Scientist: This site on a DUF1997 domain-containing protein combines an acidic loop with strands bearing a tryptophan and charges of both signs. How does a nanobody satisfy such mixed chemistry?

The target: MKQDSAEYQTFEASDENYYPDVSFRQPESGSADAPEEVEPIWFQTHFEDSMEMYADAETVAKHLNNHKTWFCQCASPMKAEPIGENGYDLLIGRFGAFGYRVEARIGLELLPPDAEGCYLIQTIPVPDYTSPGYEVDFRSAMKLVEIPSQEFAADWPSAERAKLPPAITSATWKLDLAVGVCFPKFIRSMSQPLIEKTGDALLEKIIKQVNRRLTYKTQLVFHESLGIPFPKNPKKH

The starting nanobody: EVQLVESGGGVVQPGGSLRLSCVASRIDVSQSAMAWYRQTPGNQRDWLATIFRSGGLLYADSVKGRFTVSRDNAKNTVYLQMNSLRPEDTALYYCRDLREKYWGQGTLVTVSS

A model of the two together, with the target as the first chain:
Amino acid sequence: MKQDSAEYQTFEASDENYYPDVSFRQPESGSADAPEEVEPIWFQTHFEDSMEMYADAETVAKHLNNHKTWFCQCASPMKAEPIGENGYDLLIGRFGAFGYRVEARIGLELLPPDAEGCYLIQTIPVPDYTSPGYEVDFRSAMKLVEIPSQEFAADWPSAERAKLPPAITSATWKLDLAVGVCFPKFIRSMSQPLIEKTGDALLEKIIKQVNRRLTYKTQLVFHESLGIPFPKNPKKH
Amino acid sequence: EVQLVESGGGVVQPGGSLRLSCVASRIDVSQSAMAWYRQTPGNQRDWLATIFRSGGLLYADSVKGRFTVSRDNAKNTVYLQMNSLRPEDTALYYCRDLREKYWGQGTLVTVSS
Repeated sequence: MKQDSAEYQTFEASDENYYPDVSFRQPESGSADAPEEVEPIWFQTHFEDSMEMYADAETVAKHLNNHKTWFCQCASPMKAEPIGENGYDLLIGRFGAFGYRVEARIGLELLPPDAEGCYLIQTIPVPDYTSPGYEVDFRSAMKLVEIPSQEFAADWPSAERAKLPPAITSATWKLDLAVGVCFPKFIRSMSQPLIEKTGDALLEKIIKQVNRRLTYKTQLVFHESLGIPFPKNPKKH
Repeated sequence: EVQLVESGGGVVQPGGSLRLSCVASRIDVSQSAMAWYRQTPGNQRDWLATIFRSGGLLYADSVKGRFTVSRDNAKNTVYLQMNSLRPEDTALYYCRDLREKYWGQGTLVTVSS
């Protein structure tokens, strides 16, 4: 089975993985060149997804509310450091194309659930950091829905269904992501349609991959940390 | 649906100043990237300035040093302060919510002696 994503390196912990034949550096104080101020090119995605937790909603909520116990572990290999009470400084990774590379770093705020039980996650500024020529605007709203296990697993093999508690919880979210990029002059001298097509496809692939990994890790950490059986889900296709 | 209403346009002499406002509904300007554009007859819209959600600012070379973008989160409003106006700044001015990609209706600025 051959990987088809050799064109980018995401979530790698090594900070030495730059494109060495291109002298890309973030602007420093006293640098001769200011960042290019051009109209940003925006890429957007919006989708819904869900993850199942094999416990009642109260148990799931108690775990999720205590994000300090699971967020950094679930974010790995992305490096995450706490910011204040509900925030994290998150190094998403290094991304490159056309000999241009950027290190994507954002703040995320995991708000406590509101009175209706809705969990909001959104981007916030990272203290003492100004992103060089990009902006990430992420918003997510999640709710917990309790489902009878007989309804949820009606088409499961009986051996696997027997491992479920009487009710399970589906965490369902809507996610909105916008990423704006100010491309430097050497990139802008290339074909604009090629830049947009390639950048859009790369960002979409990255976002989908991150979402899938975070979903799986969140489920794994939840079930392992609470000692709850996590039987195989036959609904994967 | 998102609505953006520009105002503050008018007639001003060269060297004068105007402050444009963009009042938003159904979006939170503190949580969105907002931008200003202008258009003269027969031409494409020109980008002027962007204020990122983070508060970061970008300006086109043609207006840098003369125009300042800001926002007032309590009024859900984005501003464009225009100083040292020139006849070539005569245009229909628009604000835009880059997250929703909607345009406002525009406000006319005329700079003439």

Colleague: The structures and the direction of every binding change are computational predictions, with no measurement to confirm them. Numbering runs sequentially along each chain, without an antibody scheme. At the start, the binder's framework and CDR2 meet the target's E37 to P40 loop, while all three CDRs reach its strands. Each mutant is compared with the reference, the best design so far.

Scientist: What does S54Y do in CDR2?

Colleague: Predicted affinity is lower. The serine hydrogen bonds to target E135 through both side chain and backbone. Tyrosine gives up those bonds to rest against target T123 and P125, and binder W47 and Y59 lose contact with target E37. The new packing apparently cannot repay these losses.

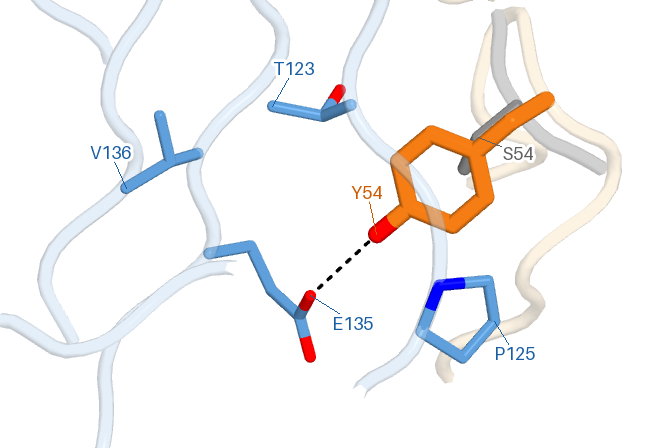
S54Y near target T123, P125 and E135, with the old binder laid onto the new pose, the old side chain gray, the new one orange and target residues blue. Each close-up shows one of several predicted models, with close polar atoms joined by dashes; the discussion ignores those that don't recur across predictions.

Scientist: And S32R, in CDR1?

Colleague: It is computed to be unfavorable. The serine only grazes target R139, and the mutant has no reliable pose. Repulsion between the arginines is a possible cause.

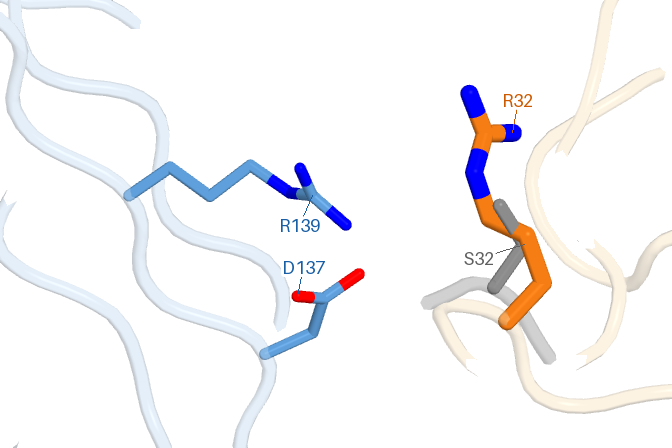
S32R with target D137 and R139.

Scientist: What about S54A+L58K, both in CDR2?

Colleague: The calculation disfavors the pair. Alanine lacks the hydroxyl that bonds to target E135, and lysine replaces a leucine lying against target E37 and P40. Either loss could matter, but the mutant's placement is uncertain and the effects cannot be separated.

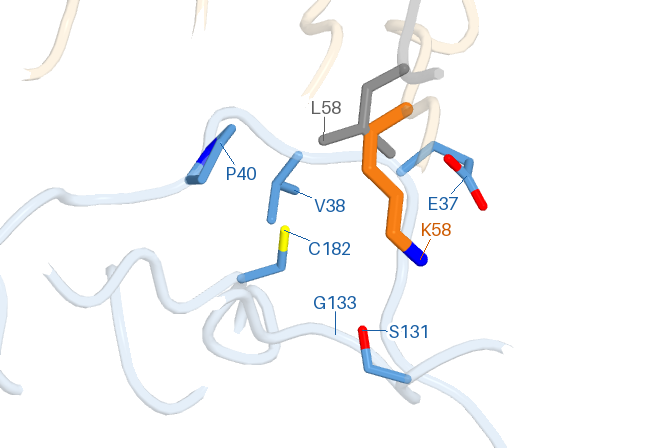
L58K with target E37, V38 and P40.

Scientist: How does A33Y fare in CDR1?

Colleague: Predicted affinity is much lower. The alanine's methyl group sits against target W42. No dependable pose emerges with tyrosine, which may simply be too large for that space.

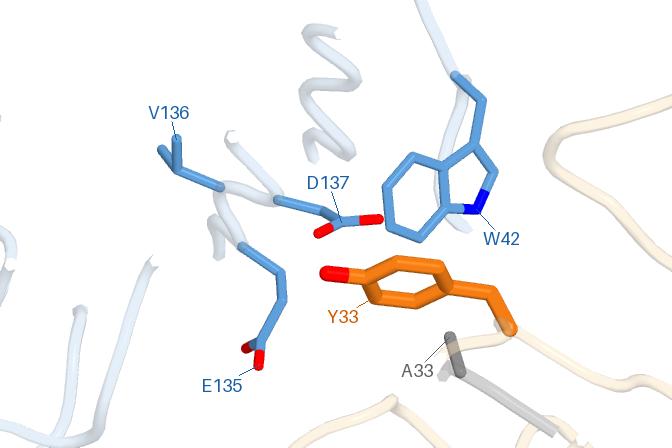
A33Y with target W42, E135 and D137.

Scientist: Take Q31L+F52L+Y59R, spanning CDR1 and CDR2.

Colleague: That is predicted to be harmful. Binder positions 31 and 59 lose their backbone hydrogen bonds to target R139 and E37, respectively. The phenylalanine covers target P40, W42 and E135, whereas leucine reaches only E135. Binder W47 also leaves target E37, and binder S54 loses its side-chain bond to target E135. No single mutation can be blamed.

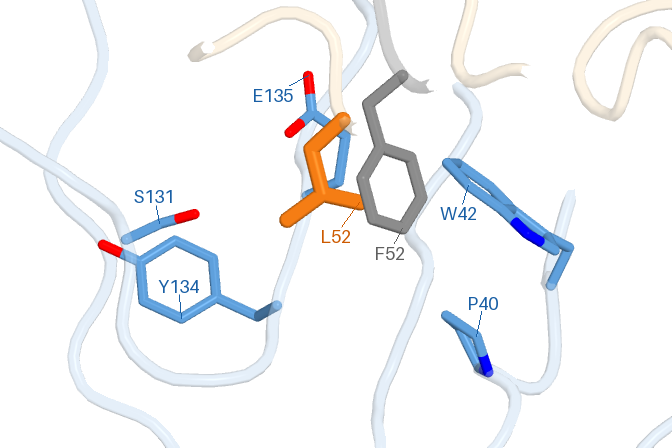
F52L with target P40, W42 and E135.

Scientist: What happens with Y59G+R99H?

Colleague: It is strongly disfavored by the calculation. Binder R99, in CDR3, forms a salt bridge with target D137, bonds to that residue's backbone, and uses its own backbone to bond to target Q44. Binder Y59 holds target E37 by a backbone bond. The mutant cannot be placed reliably, but the shorter, mostly neutral histidine probably forfeits the salt bridge, and glycine may loosen CDR2.

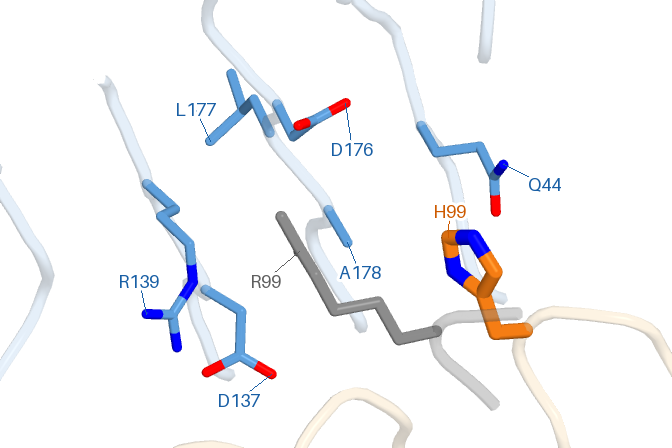
R99H with target Q44, D137 and R139.

Scientist: And S32N+R53F?

Colleague: Predicted affinity is higher, so this replaces the starting design as the reference. Asparagine hydrogen bonds to target R139, which serine hardly reaches. In CDR2, phenylalanine gives up the arginine's salt bridge with target D137 and hydrogen bonds to target T123. It spreads over target T123, I124, P125, E135 and D137, keeping the backbone bond to E135. Binder F52 also gains contact with target Y134. This mutant alone cannot show which mutation helps.

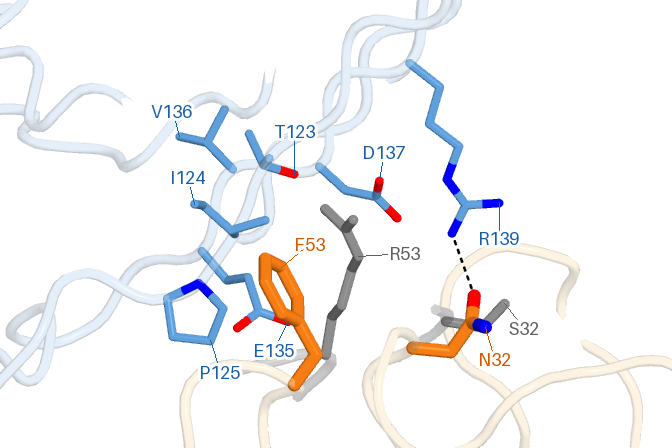
S32N+R53F with target T123, I124, P125, D137 and R139.

Scientist: What if F53R puts the arginine back?

Colleague: That is computed to be favorable and becomes the reference. The ring's broad packing gives way to hydrogen bonds with target Q122 and T123 and the salt bridge with D137, which seem worth more despite the positive target R139 nearby. Binder W47 and D61 gain contact with target P40 and E36, while binder F52 and L58 leave target Y134 and C182. Only S32N now differs from the start, so it accounts for the net predicted gain.

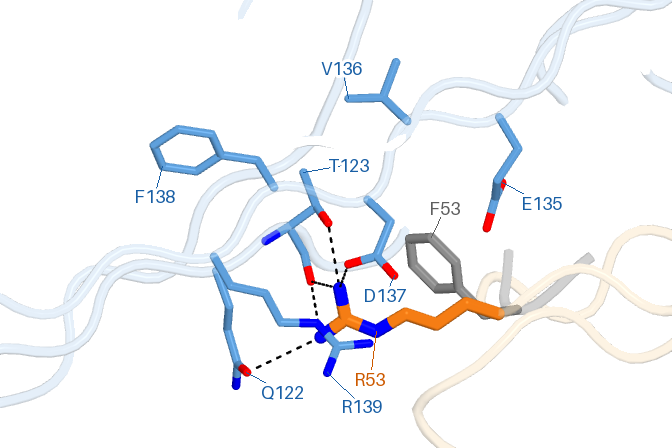
F53R with target Q122, T123, D137 and R139.

Scientist: How about Q31E+R53V?

Colleague: The pair is predicted to be very harmful. Glutamate might seem a natural partner for target R139, but the existing bond from binder Q31 uses the backbone. Valine cannot reproduce the arginine's polar contacts with target Q122, T123 and D137. That loss is a plausible cause, though there is no trustworthy pose to check.

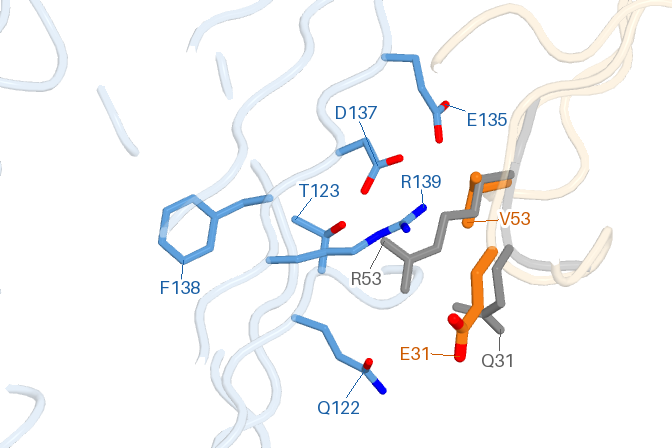
Q31E+R53V with target Q122, T123, D137 and R139.

Scientist: What does S54Y do now that the binder carries N32?

Colleague: Predicted affinity is far lower. Tyrosine bonds to the backbone of target T123 and lies along T123, I124 and P125, but both serine bonds to target E135 disappear. Binder R53 gains packing against target D137, and binder D61 leaves target E36. Again, depriving the E135 carboxylate of its partner looks costly.

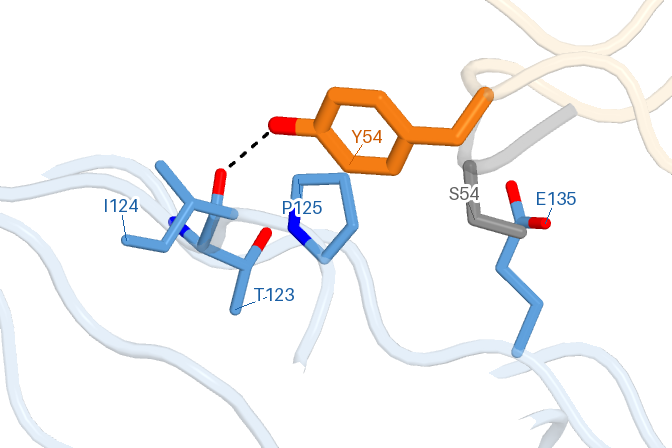
S54Y with target T123, I124, P125 and E135.

Scientist: Consider F52K+R53Q+Y59R, all in CDR2.

Colleague: They are computed to be highly unfavorable. A charged chain replaces the ring against target P40 and W42, glutamine cannot form a salt bridge with target D137, and the residue whose backbone holds target E37 changes too. Extra positive charge seems insufficient even near an acidic loop, although the new contacts are unresolved.

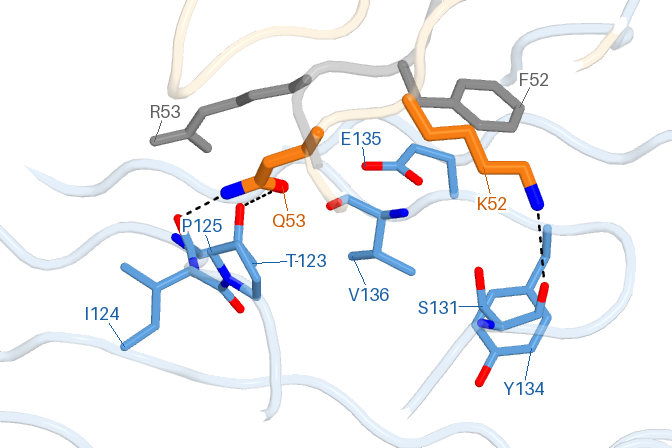
F52K+R53Q with target T123, P125, Y134 and E135.

Scientist: And T50S+F52Y+R53L, in the same loop?

Colleague: The calculation heavily disfavors this mutant and leaves its pose in doubt. Binder T50 merely brushes target P40. Tyrosine adds a hydroxyl to the ring beside target P40 and W42, and leucine removes the charge paired with target D137. The lost salt bridge is a suspect, but it is not isolated here.

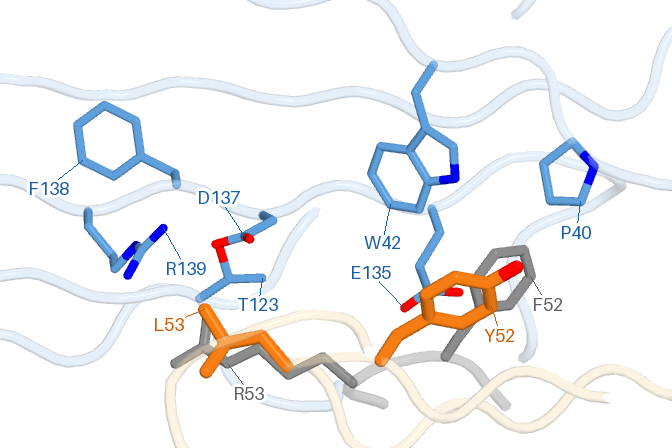
F52Y+R53L with target P40, W42, E135 and D137.

Scientist: What about Q31G alone?

Colleague: Predicted affinity is lower. Glycine keeps the backbone bond to target R139, so the contacts do not explain the result. Greater flexibility in CDR1 is one possibility.

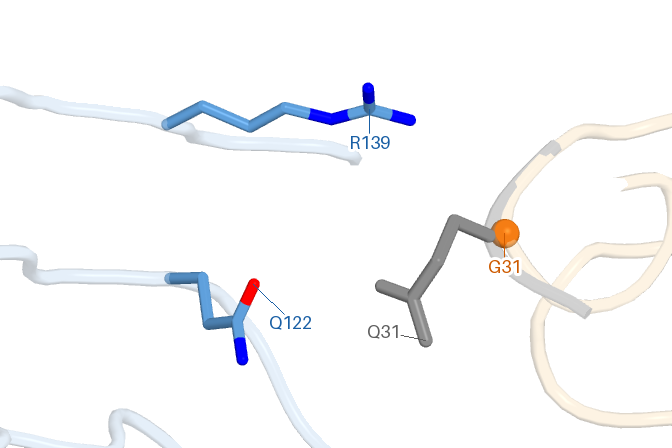
Q31G with target Q122 and R139.

Scientist: How does R99Q come out?

Colleague: It is predicted to be very harmful. In this reference, the arginine's only notable feature is its closeness to target R139, so removing the charge might look useful. That cannot explain the outcome, and the mutant has no settled pose. The salt bridge to target D137 in the starting model suggests a role that glutamine, like histidine, would fill poorly.

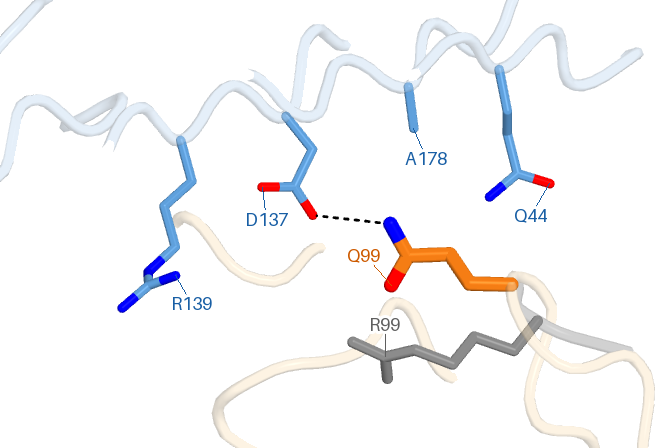
R99Q with target Q44, D137 and R139.

Scientist: And R53P?

Colleague: Predicted affinity is much lower. Proline cannot make the arginine's side-chain bonds to target Q122, T123 and D137, and it restricts a backbone that bonds to target E135. Both effects could contribute, though the mutant's geometry is uncertain.

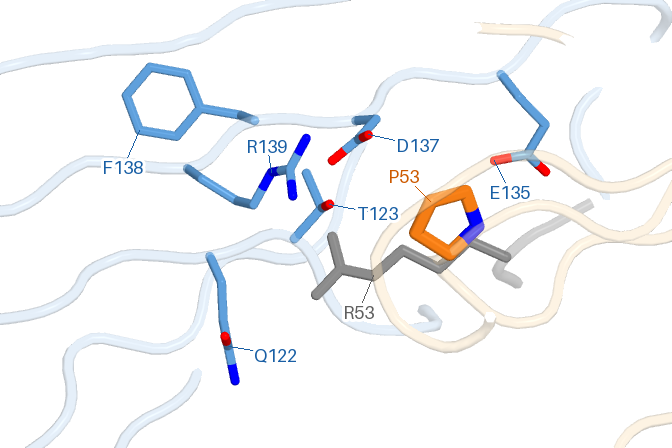
R53P with target Q122, T123, E135 and D137.

Scientist: What do F52V+L57V do in CDR2?

Colleague: Together they are computed to be strongly unfavorable. Binder V52 still meets target W42 and E135 but misses P40, while position 57 trades a faint contact with target E37 for one with E135. The binder shifts: its Q31, A33 and R53 lose their respective links to target R139, W42 and T123. New packing against target C182, D137 and R139 apparently fails to compensate. The phenylalanine ring may help set the binder's orientation.

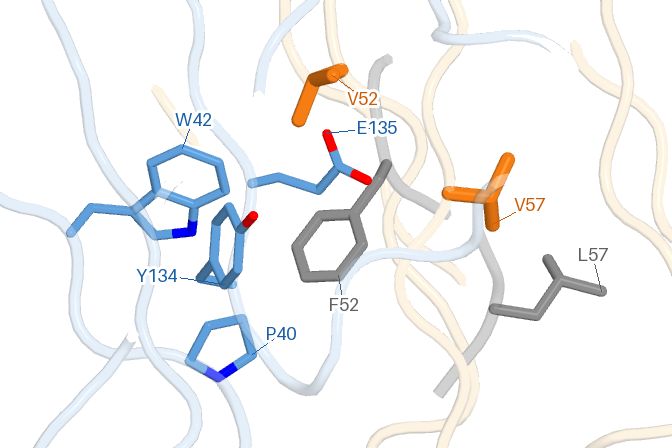
F52V+L57V with target P40, W42 and E135.

Scientist: What about S54Y+G56R+L98P, across CDR2 and CDR3?

Colleague: This mutant is favored by the calculation and becomes the reference. Tyrosine again abandons target E135, bonding to the T123 backbone and resting on I124 and P125. Where glycine has no lasting contact, binder R56 now forms a salt bridge with target E135. It also lies against target T130 and hydrogen bonds to the S131 side chain and the S131 and Y134 backbones. Proline keeps the leucine's contact with target W42. Binder R99 gains packing against target Q44, while binder R53 loses its bonds to target T123 and E135.

Plausibly, the new arginine takes over the carboxylate and so makes the tyrosine affordable. Neither G56R nor L98P appears alone, however, so the credit belongs to the combination.

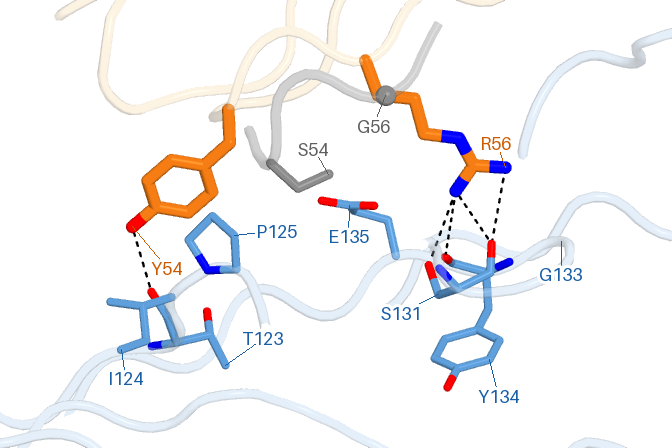
S54Y+G56R with target T123, P125, S131, Y134 and E135.

Scientist: Which design is best overall?

Colleague: The one carrying S32N+S54Y+G56R+L98P. Its predicted affinity is far higher than the starting design's, and its interface is modelled with confidence.

Its sequence: EVQLVESGGGVVQPGGSLRLSCVASRIDVSQNAMAWYRQTPGNQRDWLATIFRYGRLLYADSVKGRFTVSRDNAKNTVYLQMNSLRPEDTALYYCRDPREKYWGQGTLVTVSS

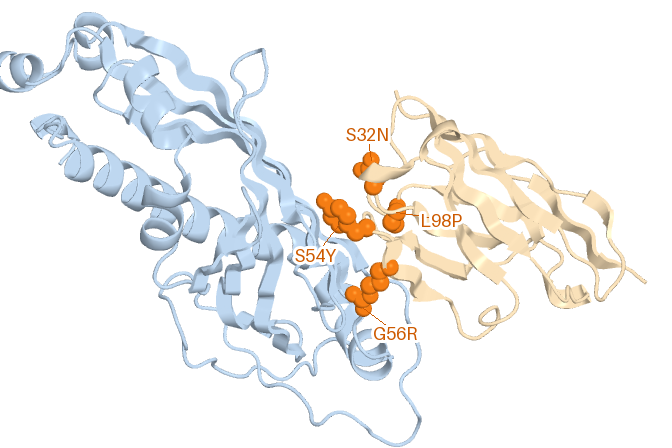
The whole final complex, with the target pale blue, the binder pale orange and side chains that differ from the start as orange spheres.

Scientist: So what does this target want from a binder?

Colleague: The predictions favor well-placed partners for the charges on its strands. Binder N32 offers an amide to target R139, binder R53 and R99 pair with target D137, and target E135 takes either binder S54 or, alongside Y54 and P98, binder R56. Around target W42, they favor a small residue at binder position 33, phenylalanine at 52 and a nonpolar residue at 98. Binder Y37, W47, L58, Y59 and K64 hold the acidic loop through packing, hydrogen bonds and a salt bridge, though none is varied alone.

The predictions argue against glycine at binder position 31, arginine at 32, a bulky ring at 33, and replacing the arginines at 53 or 99. Every combination that alters binder F52 is also disfavored. They suggest avoiding extra packing at position 54 unless another residue takes over the polar contact with target E135.